Substitutions in a minibinder against an Actinomycetota virulence factor domain-containing protein

The surface covered by this binder ran from a set of beta strands onto the neighbouring helices of the target, a virulence factor domain-containing protein from Actinomycetota. Aromatic and aliphatic side chains lined it, along with basic residues on the strands and acidic ones on the helices.

Target sequence: MASSLITIYWRDIPAQITAQSGRVREKALLDPRFQLAIDQAAMVAGLSSTDDYVRQWRRETQDCGTDLAAVVAEELKKIEASYPPERVKNLVRSGGVESSDDE

Starting 92-residue minibinder: SLSPALLEFILRIRSGEITLQEFFELAKELREEIARALAENGFEPLTEEEWEVVKNAEAGIQSDDLEDVQKWRKVYYKIRLNLLEILRRAEQ

Here is the predicted structure of the unmutated complex.
Amino acid sequence: MASSLITIYWRDIPAQITAQSGRVREKALLDPRFQLAIDQAAMVAGLSSTDDYVRQWRRETQDCGTDLAAVVAEELKKIEASYPPERVKNLVRSGGVESSDDE
Amino acid sequence: SLSPALLEFILRIRSGEITLQEFFELAKELREEIARALAENGFEPLTEEEWEVVKNAEAGIQSDDLEDVQKWRKVYYKIRLNLLEILRRAEQ
């Protein structure tokens, strides 16, 4: 049975994850700091129109193991480790894009 | 012009001391006050469809479908942006 891990991003900032197999899903929103970062990054990017903001949402899918709860727990751990506060702060400064400017 | 409850809501939005779930619960509770504040400050009202998004936000927040995510986050951002601008004007 195929299982998929779905990650929702705003630009390069992750927002939520789902692991699914058929119609069974395990879901999580990330720590509130990611939502706050997205809100701040959108203001920094000058995306004041709702249409421009909406276009920046994207979905990534990858194969995953069948223990969906374990998949979600491990992915949350990986995201927390991959996005320490300094990386998130830099993402905010760059408007949600990983290639930051020194300006 | 801003009721105490609406002001507190906007201050929590600005500080980030509010969860997504709390945001939509308060927006639903304060619908009339939000609508009045938008009208008094020259902002477009939320449509009935947008208010349905607010009403059903708990289900929308749990969705992994990109169109559903875009729908509720668009309404979230519209409310946030307009209310913060109203507060900014009031603080001048």

At the start, binder helix 4 supplied most of the interface, reaching from target W57 on the strands to target Y53 and D39 on the helices. The binder loop just before it, residues 62 to 64, lay against the strands through backbone hydrogen bonds. All structures and changes in binding here were computed, not measured. Each mutant was built on and compared with the template, meaning the best design up to that point.

1. Given R73P, the binder was predicted to bind the target far worse. Its R73, in helix 4, had rested against target W57, and the proline mutant could not be placed reliably on the target. Proline lacks the backbone NH that a helix needs, so the substitution probably distorted the main binding helix as well as removing a contact.

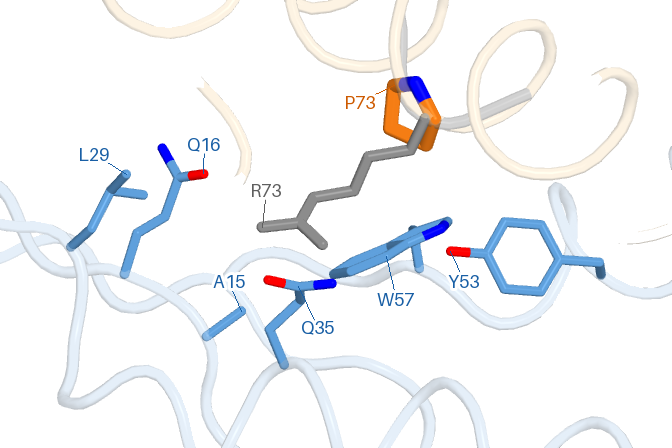
R73P laid onto the template's pose near target Q35, Y53 and W57, with the old side chain gray, the new one orange and target residues blue. In every panel, a dashed line is a polar contact in that particular model; the text counts only contacts that most of the models share.

2. Q70W, when placed in the template, shifted predicted binding very unfavorably. Binder Q70, also in helix 4, had touched target V54 and hydrogen bonded to its backbone. With tryptophan there, no convincing complex emerged. The indole may have been too bulky for the space beside V54.

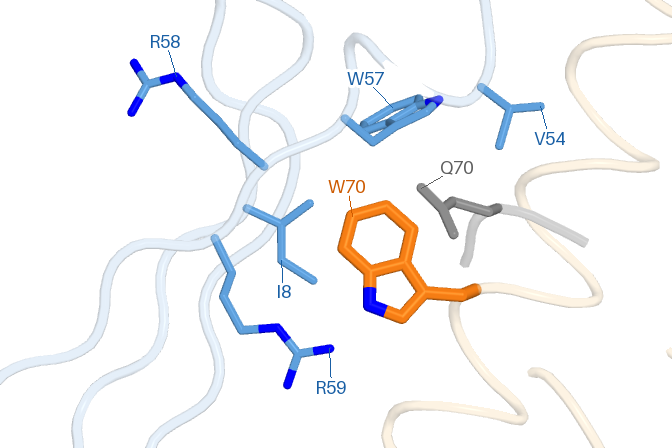
Q70W with target V54, W57 and R58.

3. Per the model, L20K probably impaired recognition of the target severely. Binder L20 had reached from helix 2 to lie against target Q35, and the mutant had no well-defined binding mode. A plausible cause was the cost of partly burying a charge where leucine had offered a nonpolar surface.

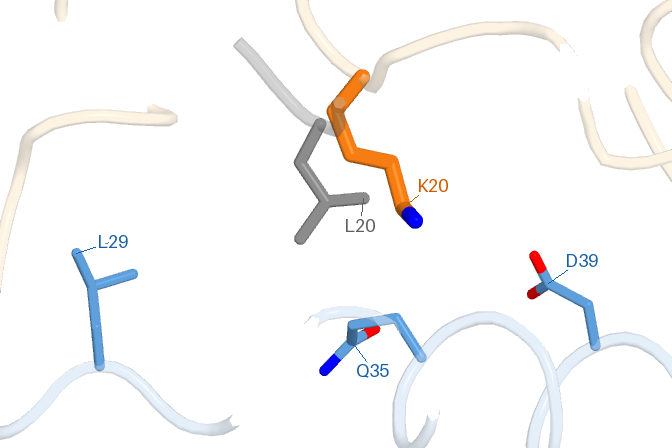
L20K with target L29, Q35 and D39.

4. With Q62E and Y77K, the binder was expected to bind worse. In the loop, Q62 had made a backbone hydrogen bond to target K27, whereas E62 only grazed target R25 and K27. In helix 4, Y77 had covered target A42, T50 and Y53, while K77 met S48 and Y53. The salt bridge from binder K74 to target D51 also disappeared. Lysine was probably a poor replacement for a broad ring, although the two substitutions were not separated.

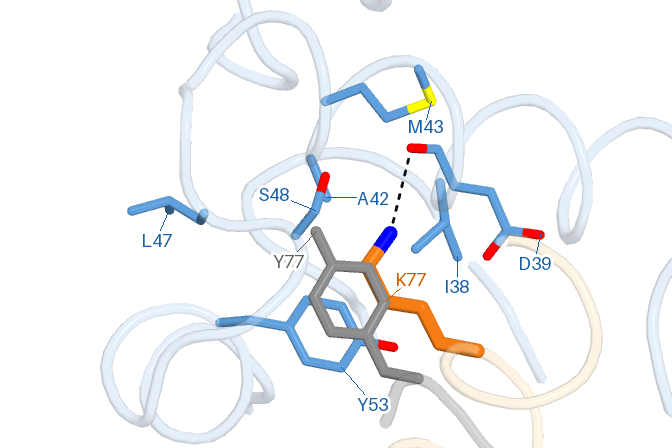
Y77K with target A42, S48 and Y53.

5. Introducing Y76K into the template shifted computed binding sharply for the worse. Binder Y76, in helix 4, had both leaned on target D39 and hydrogen bonded to it. Lysine could in principle have paired with that aspartate, yet the mutant found no dependable position on the target. This suggested that a complementary charge could not stand in for the ring and its hydroxyl.

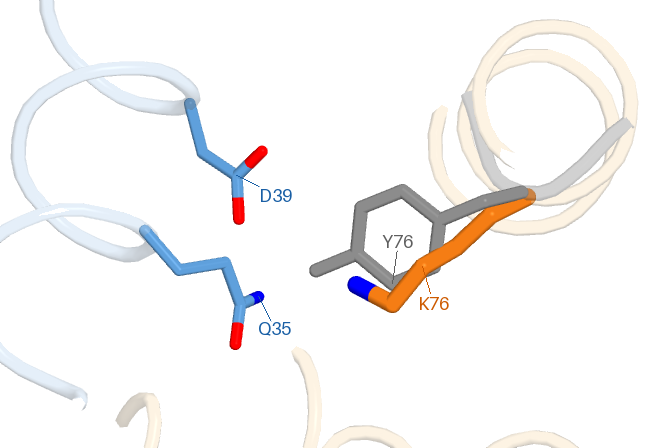
Y76K laid onto the template's pose beside target Q35 and D39.

6. According to the model, L66R probably weakened recognition greatly. Binder L66, early in helix 4, had sat against target W57, R58 and R59, and the mutant's placement was uncertain. Putting an arginine beside two target arginines likely traded nonpolar packing for charge repulsion.

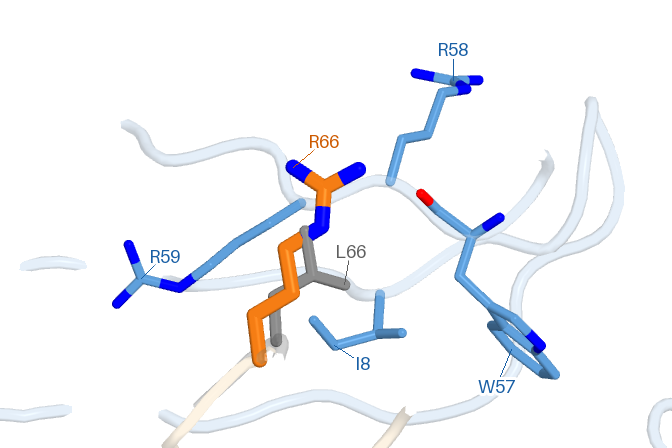
L66R laid onto the template's pose beside target W57, R58 and R59.

7. Once given W72I, the binder was predicted to bind better. Its W72, in helix 4, had only brushed target Q16, and I72 made no consistent contact with the target. The gains appeared nearby: binder Q62 added a backbone hydrogen bond to target Q16 and contact with target L29, while binder R73 reached target Y53. Removing a large, little-used ring may have let its neighbours settle closer. W72I was carried forward.

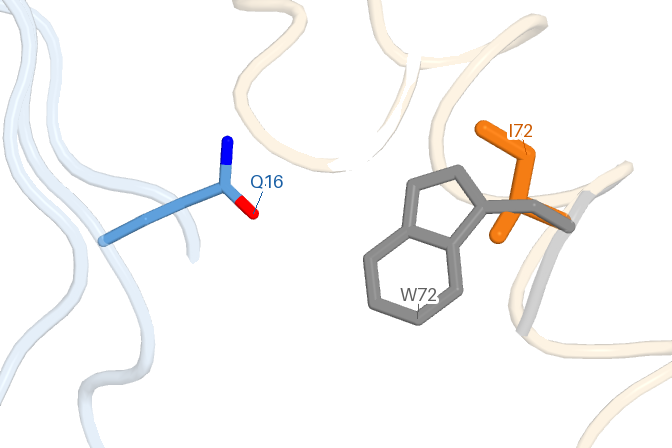
W72I with target Q16.

8. R73F and K74Q, placed together in the template, moved predicted binding strongly in the unfavorable direction. In this template, binder R73 had hydrogen bonded to target Q16 and Q35 while lying against Y53 and W57. Binder K74 had touched target T50 and V54 and formed a salt bridge with D51. The double mutant gave no trustworthy complex. Phenylalanine cannot make those hydrogen bonds and glutamine has no charge, so either or both could have been responsible.

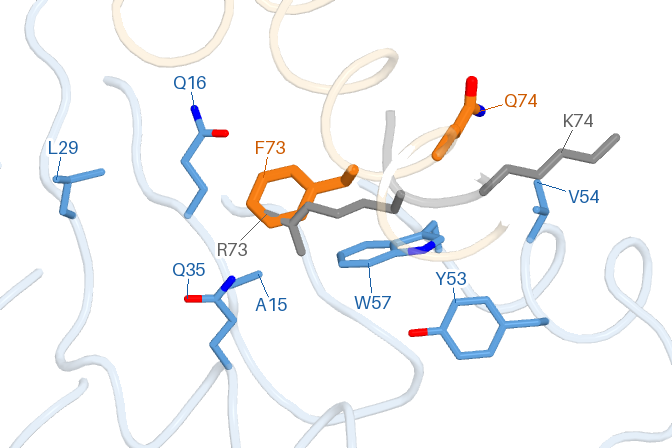
R73F and K74Q with target Q16, Q35, Y53, V54 and W57.

9. Per the model, R73Q probably enhanced recognition of the target. Binder Q73 kept the contact with target W57 and hydrogen bonded to target Q35 and Y53, where arginine had bonded to Q16 and Q35. The gain came even though binder Q62 lost its backbone bond to target Q16. A shorter, neutral amide seemed to suit this partly aromatic site, satisfying polar partners without burying a charge. R73Q joined W72I in the template.

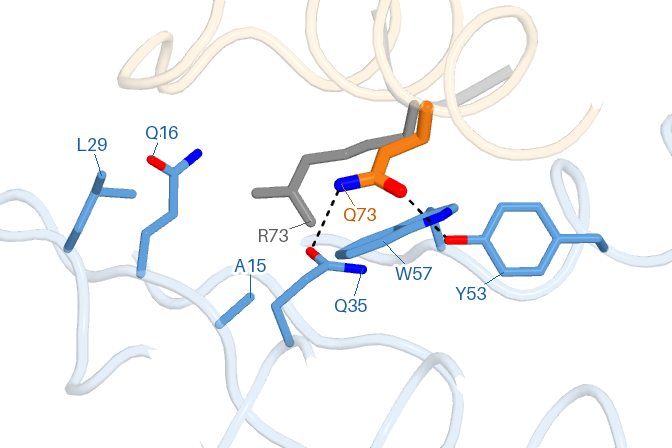
R73Q with target Q16, Q35, Y53 and W57.

10. With V69M, the binder was expected to bind much worse. Its V69, in helix 4, had fitted against target I8 and W57, and methionine kept both and added Q16. Some contacts formed nearby, but binder Q62 left target L29, and binder D64 lost its contact with target I6 and its backbone bond to R59. The longer side chain may have pushed the loop out of its seat on the strands.

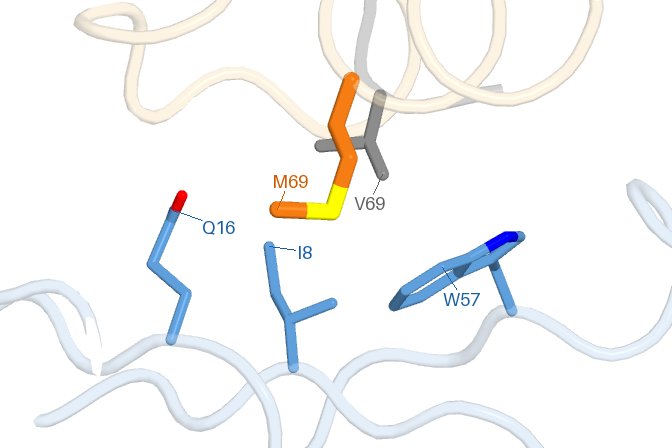
V69M with target I8, Q16 and W57.

11. V69Y and Q73W, when put into the template, produced a large unfavorable shift in modelled binding. Binder Y69 added target A15 and Q16 to the contacts valine had made. Binder W73 lay against target Q35, I38, Y53 and W57, but without glutamine's hydrogen bonds. Meanwhile binder Q62 came off target L29, and binder L66 off target R58. Touching more of the target apparently did not make up for crowding and lost polar bonds, though neither ring could be blamed alone.

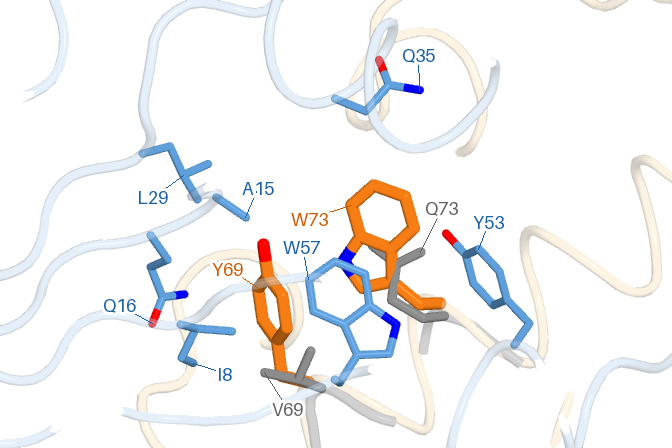
V69Y and Q73W with target I8, Q16, Q35, Y53 and W57.

12. By the model's account, Y76R with R80G probably impaired recognition. Both original helix 4 residues had engaged target D39, Y76 with a hydrogen bond and R80 with a salt bridge. In the mutant, R76 took over the salt bridge and touched target Q35, G80 made no lasting contact, and binder Q73 lost its hydrogen bond to target Y53. Reduced packing around D39 and glycine's tendency to loosen helices were both possible causes.

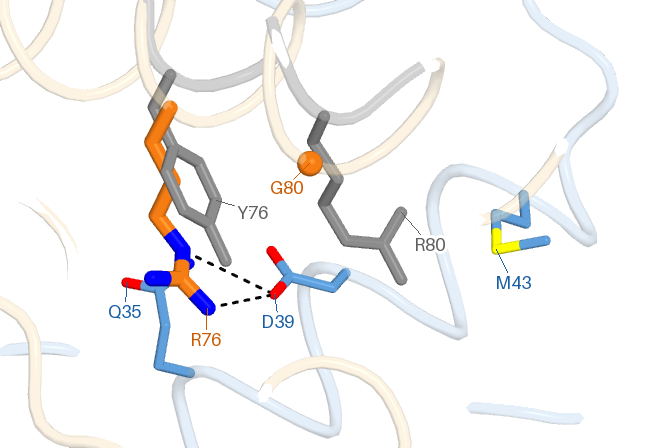
Y76R and R80G with target Q35, D39 and M43.

13. Given L11R, the binder was predicted to bind about as well as before. Position 11 lay in binder helix 1, where neither leucine nor arginine made sustained contact with the target, which probably explained the indifference. The template kept L11.

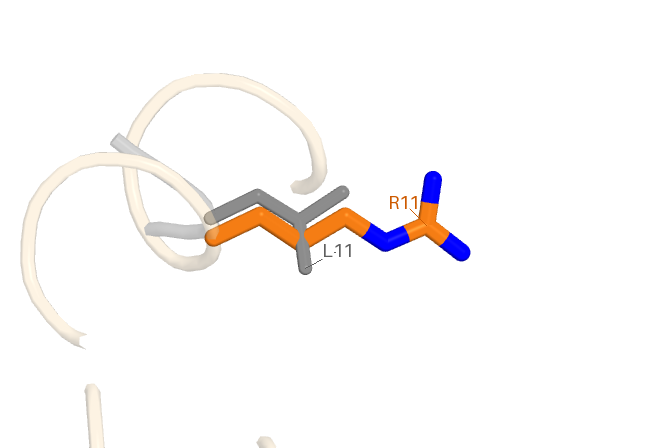
L11R, with no target residue close enough to be drawn.

14. Q73L, when placed in the template, shifted predicted binding steeply for the worse. Binder Q73 had hydrogen bonded to target Q35 and Y53 while touching W57, and the leucine mutant could not be positioned with any certainty. Because leucine is similar in size but nonpolar, this result pointed to hydrogen bonding as the need at this position.

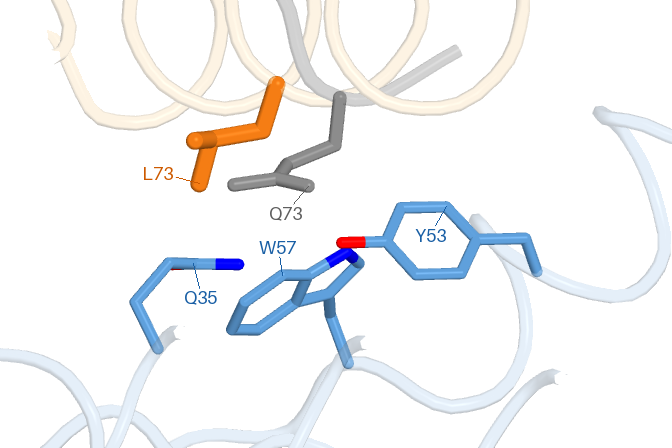
Q73L with target Q35, Y53 and W57.

15. Per the model, D64E with R80L probably improved recognition. In the binder loop, E64 kept aspartate's contacts with target I6 and T18 and its salt bridge to R25, and added a bridge to K27 while giving up the backbone bond to R59. Binder L80 still touched target D39, without the salt bridge. Nearby, binder Y77 gained target L47 and binder L84 gained target M43. Glutamate's longer reach and a more nonpolar end to helix 4 may both have helped, but their shares were unknown. Both were carried forward.

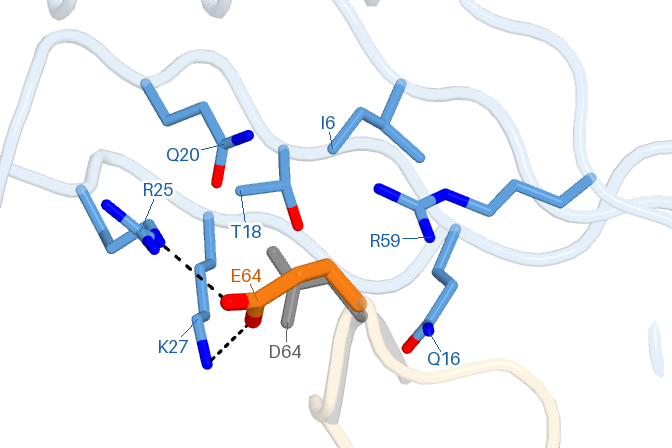
D64E with target I6, T18, R25, K27 and R59.

16. With Y77L and L84V, the binder was expected to bind far worse. Its Y77 had nestled among target A42, L47, T50 and Y53 and hydrogen bonded to the L47 backbone, while its L84 had met target M43. No reliable bound arrangement was found for the mutant. Both substitutions shortened helix 4 side chains and one removed a hydroxyl, so together they probably left this patch underfilled.

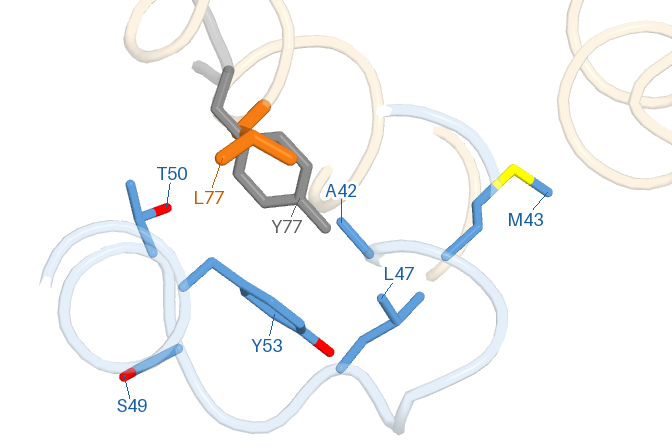
Y77L with target A42, L47, T50 and Y53.

17. Q70V, when placed in the template, left predicted binding roughly where it was. Valine gave up glutamine's hydrogen bond to the backbone of target V54, but still touched that residue and also reached target W57. The added packing may have offset the lost bond, which fitted bulk being the problem with Q70W. The template kept Q70.

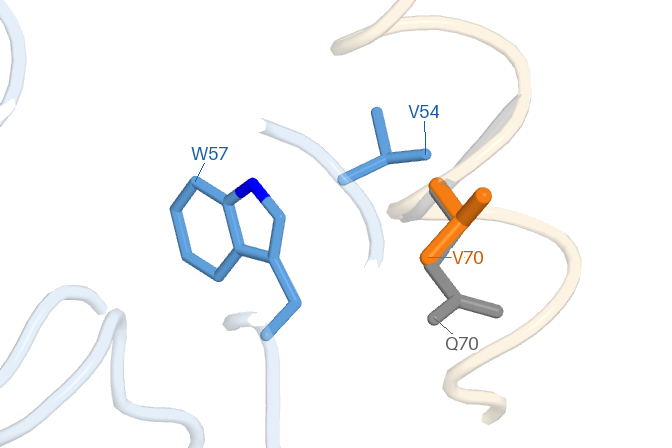
Q70V with target V54 and W57.

The best design overall carried D64E, W72I, R73Q and R80L. It was predicted to bind far better than the starting design, and its interface was modelled with confidence.

Final sequence: SLSPALLEFILRIRSGEITLQEFFELAKELREEIARALAENGFEPLTEEEWEVVKNAEAGIQSEDLEDVQKIQKVYYKILLNLLEILRRAEQ

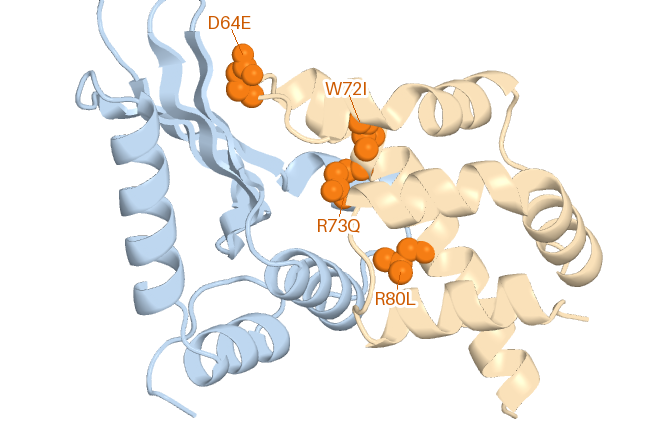
The whole final complex, with the target pale blue, the binder pale orange and the side chains that differ from the start as orange spheres.

On the target's strands, the predictions favored a binder loop held by backbone hydrogen bonds, with an acidic residue at binder position 64 reaching target R25 and K27. Beside target W57 they favored modest nonpolar side chains, leucine at binder 66 and valine at 69, with isoleucine preferred to tryptophan at nearby 72. Binder position 73 appeared to need hydrogen bonding, best supplied by a glutamine linking target Q35 and Y53, while binder 70 accepted glutamine or valine.

On the target's helices, the favored design kept binder K74 paired with target D51, tyrosines at binder 76 and 77 for both packing and hydrogen bonds, and leucines at binder 20, 80, 81 and 84. The evidence for binder positions 64, 74, 77, 80 and 84 came only from paired substitutions, and 81 was never varied. In the binder, the predictions argued against positive charge at 20, 66 or 76, extra bulk at 69 or 70, and proline or a nonpolar side chain at 73.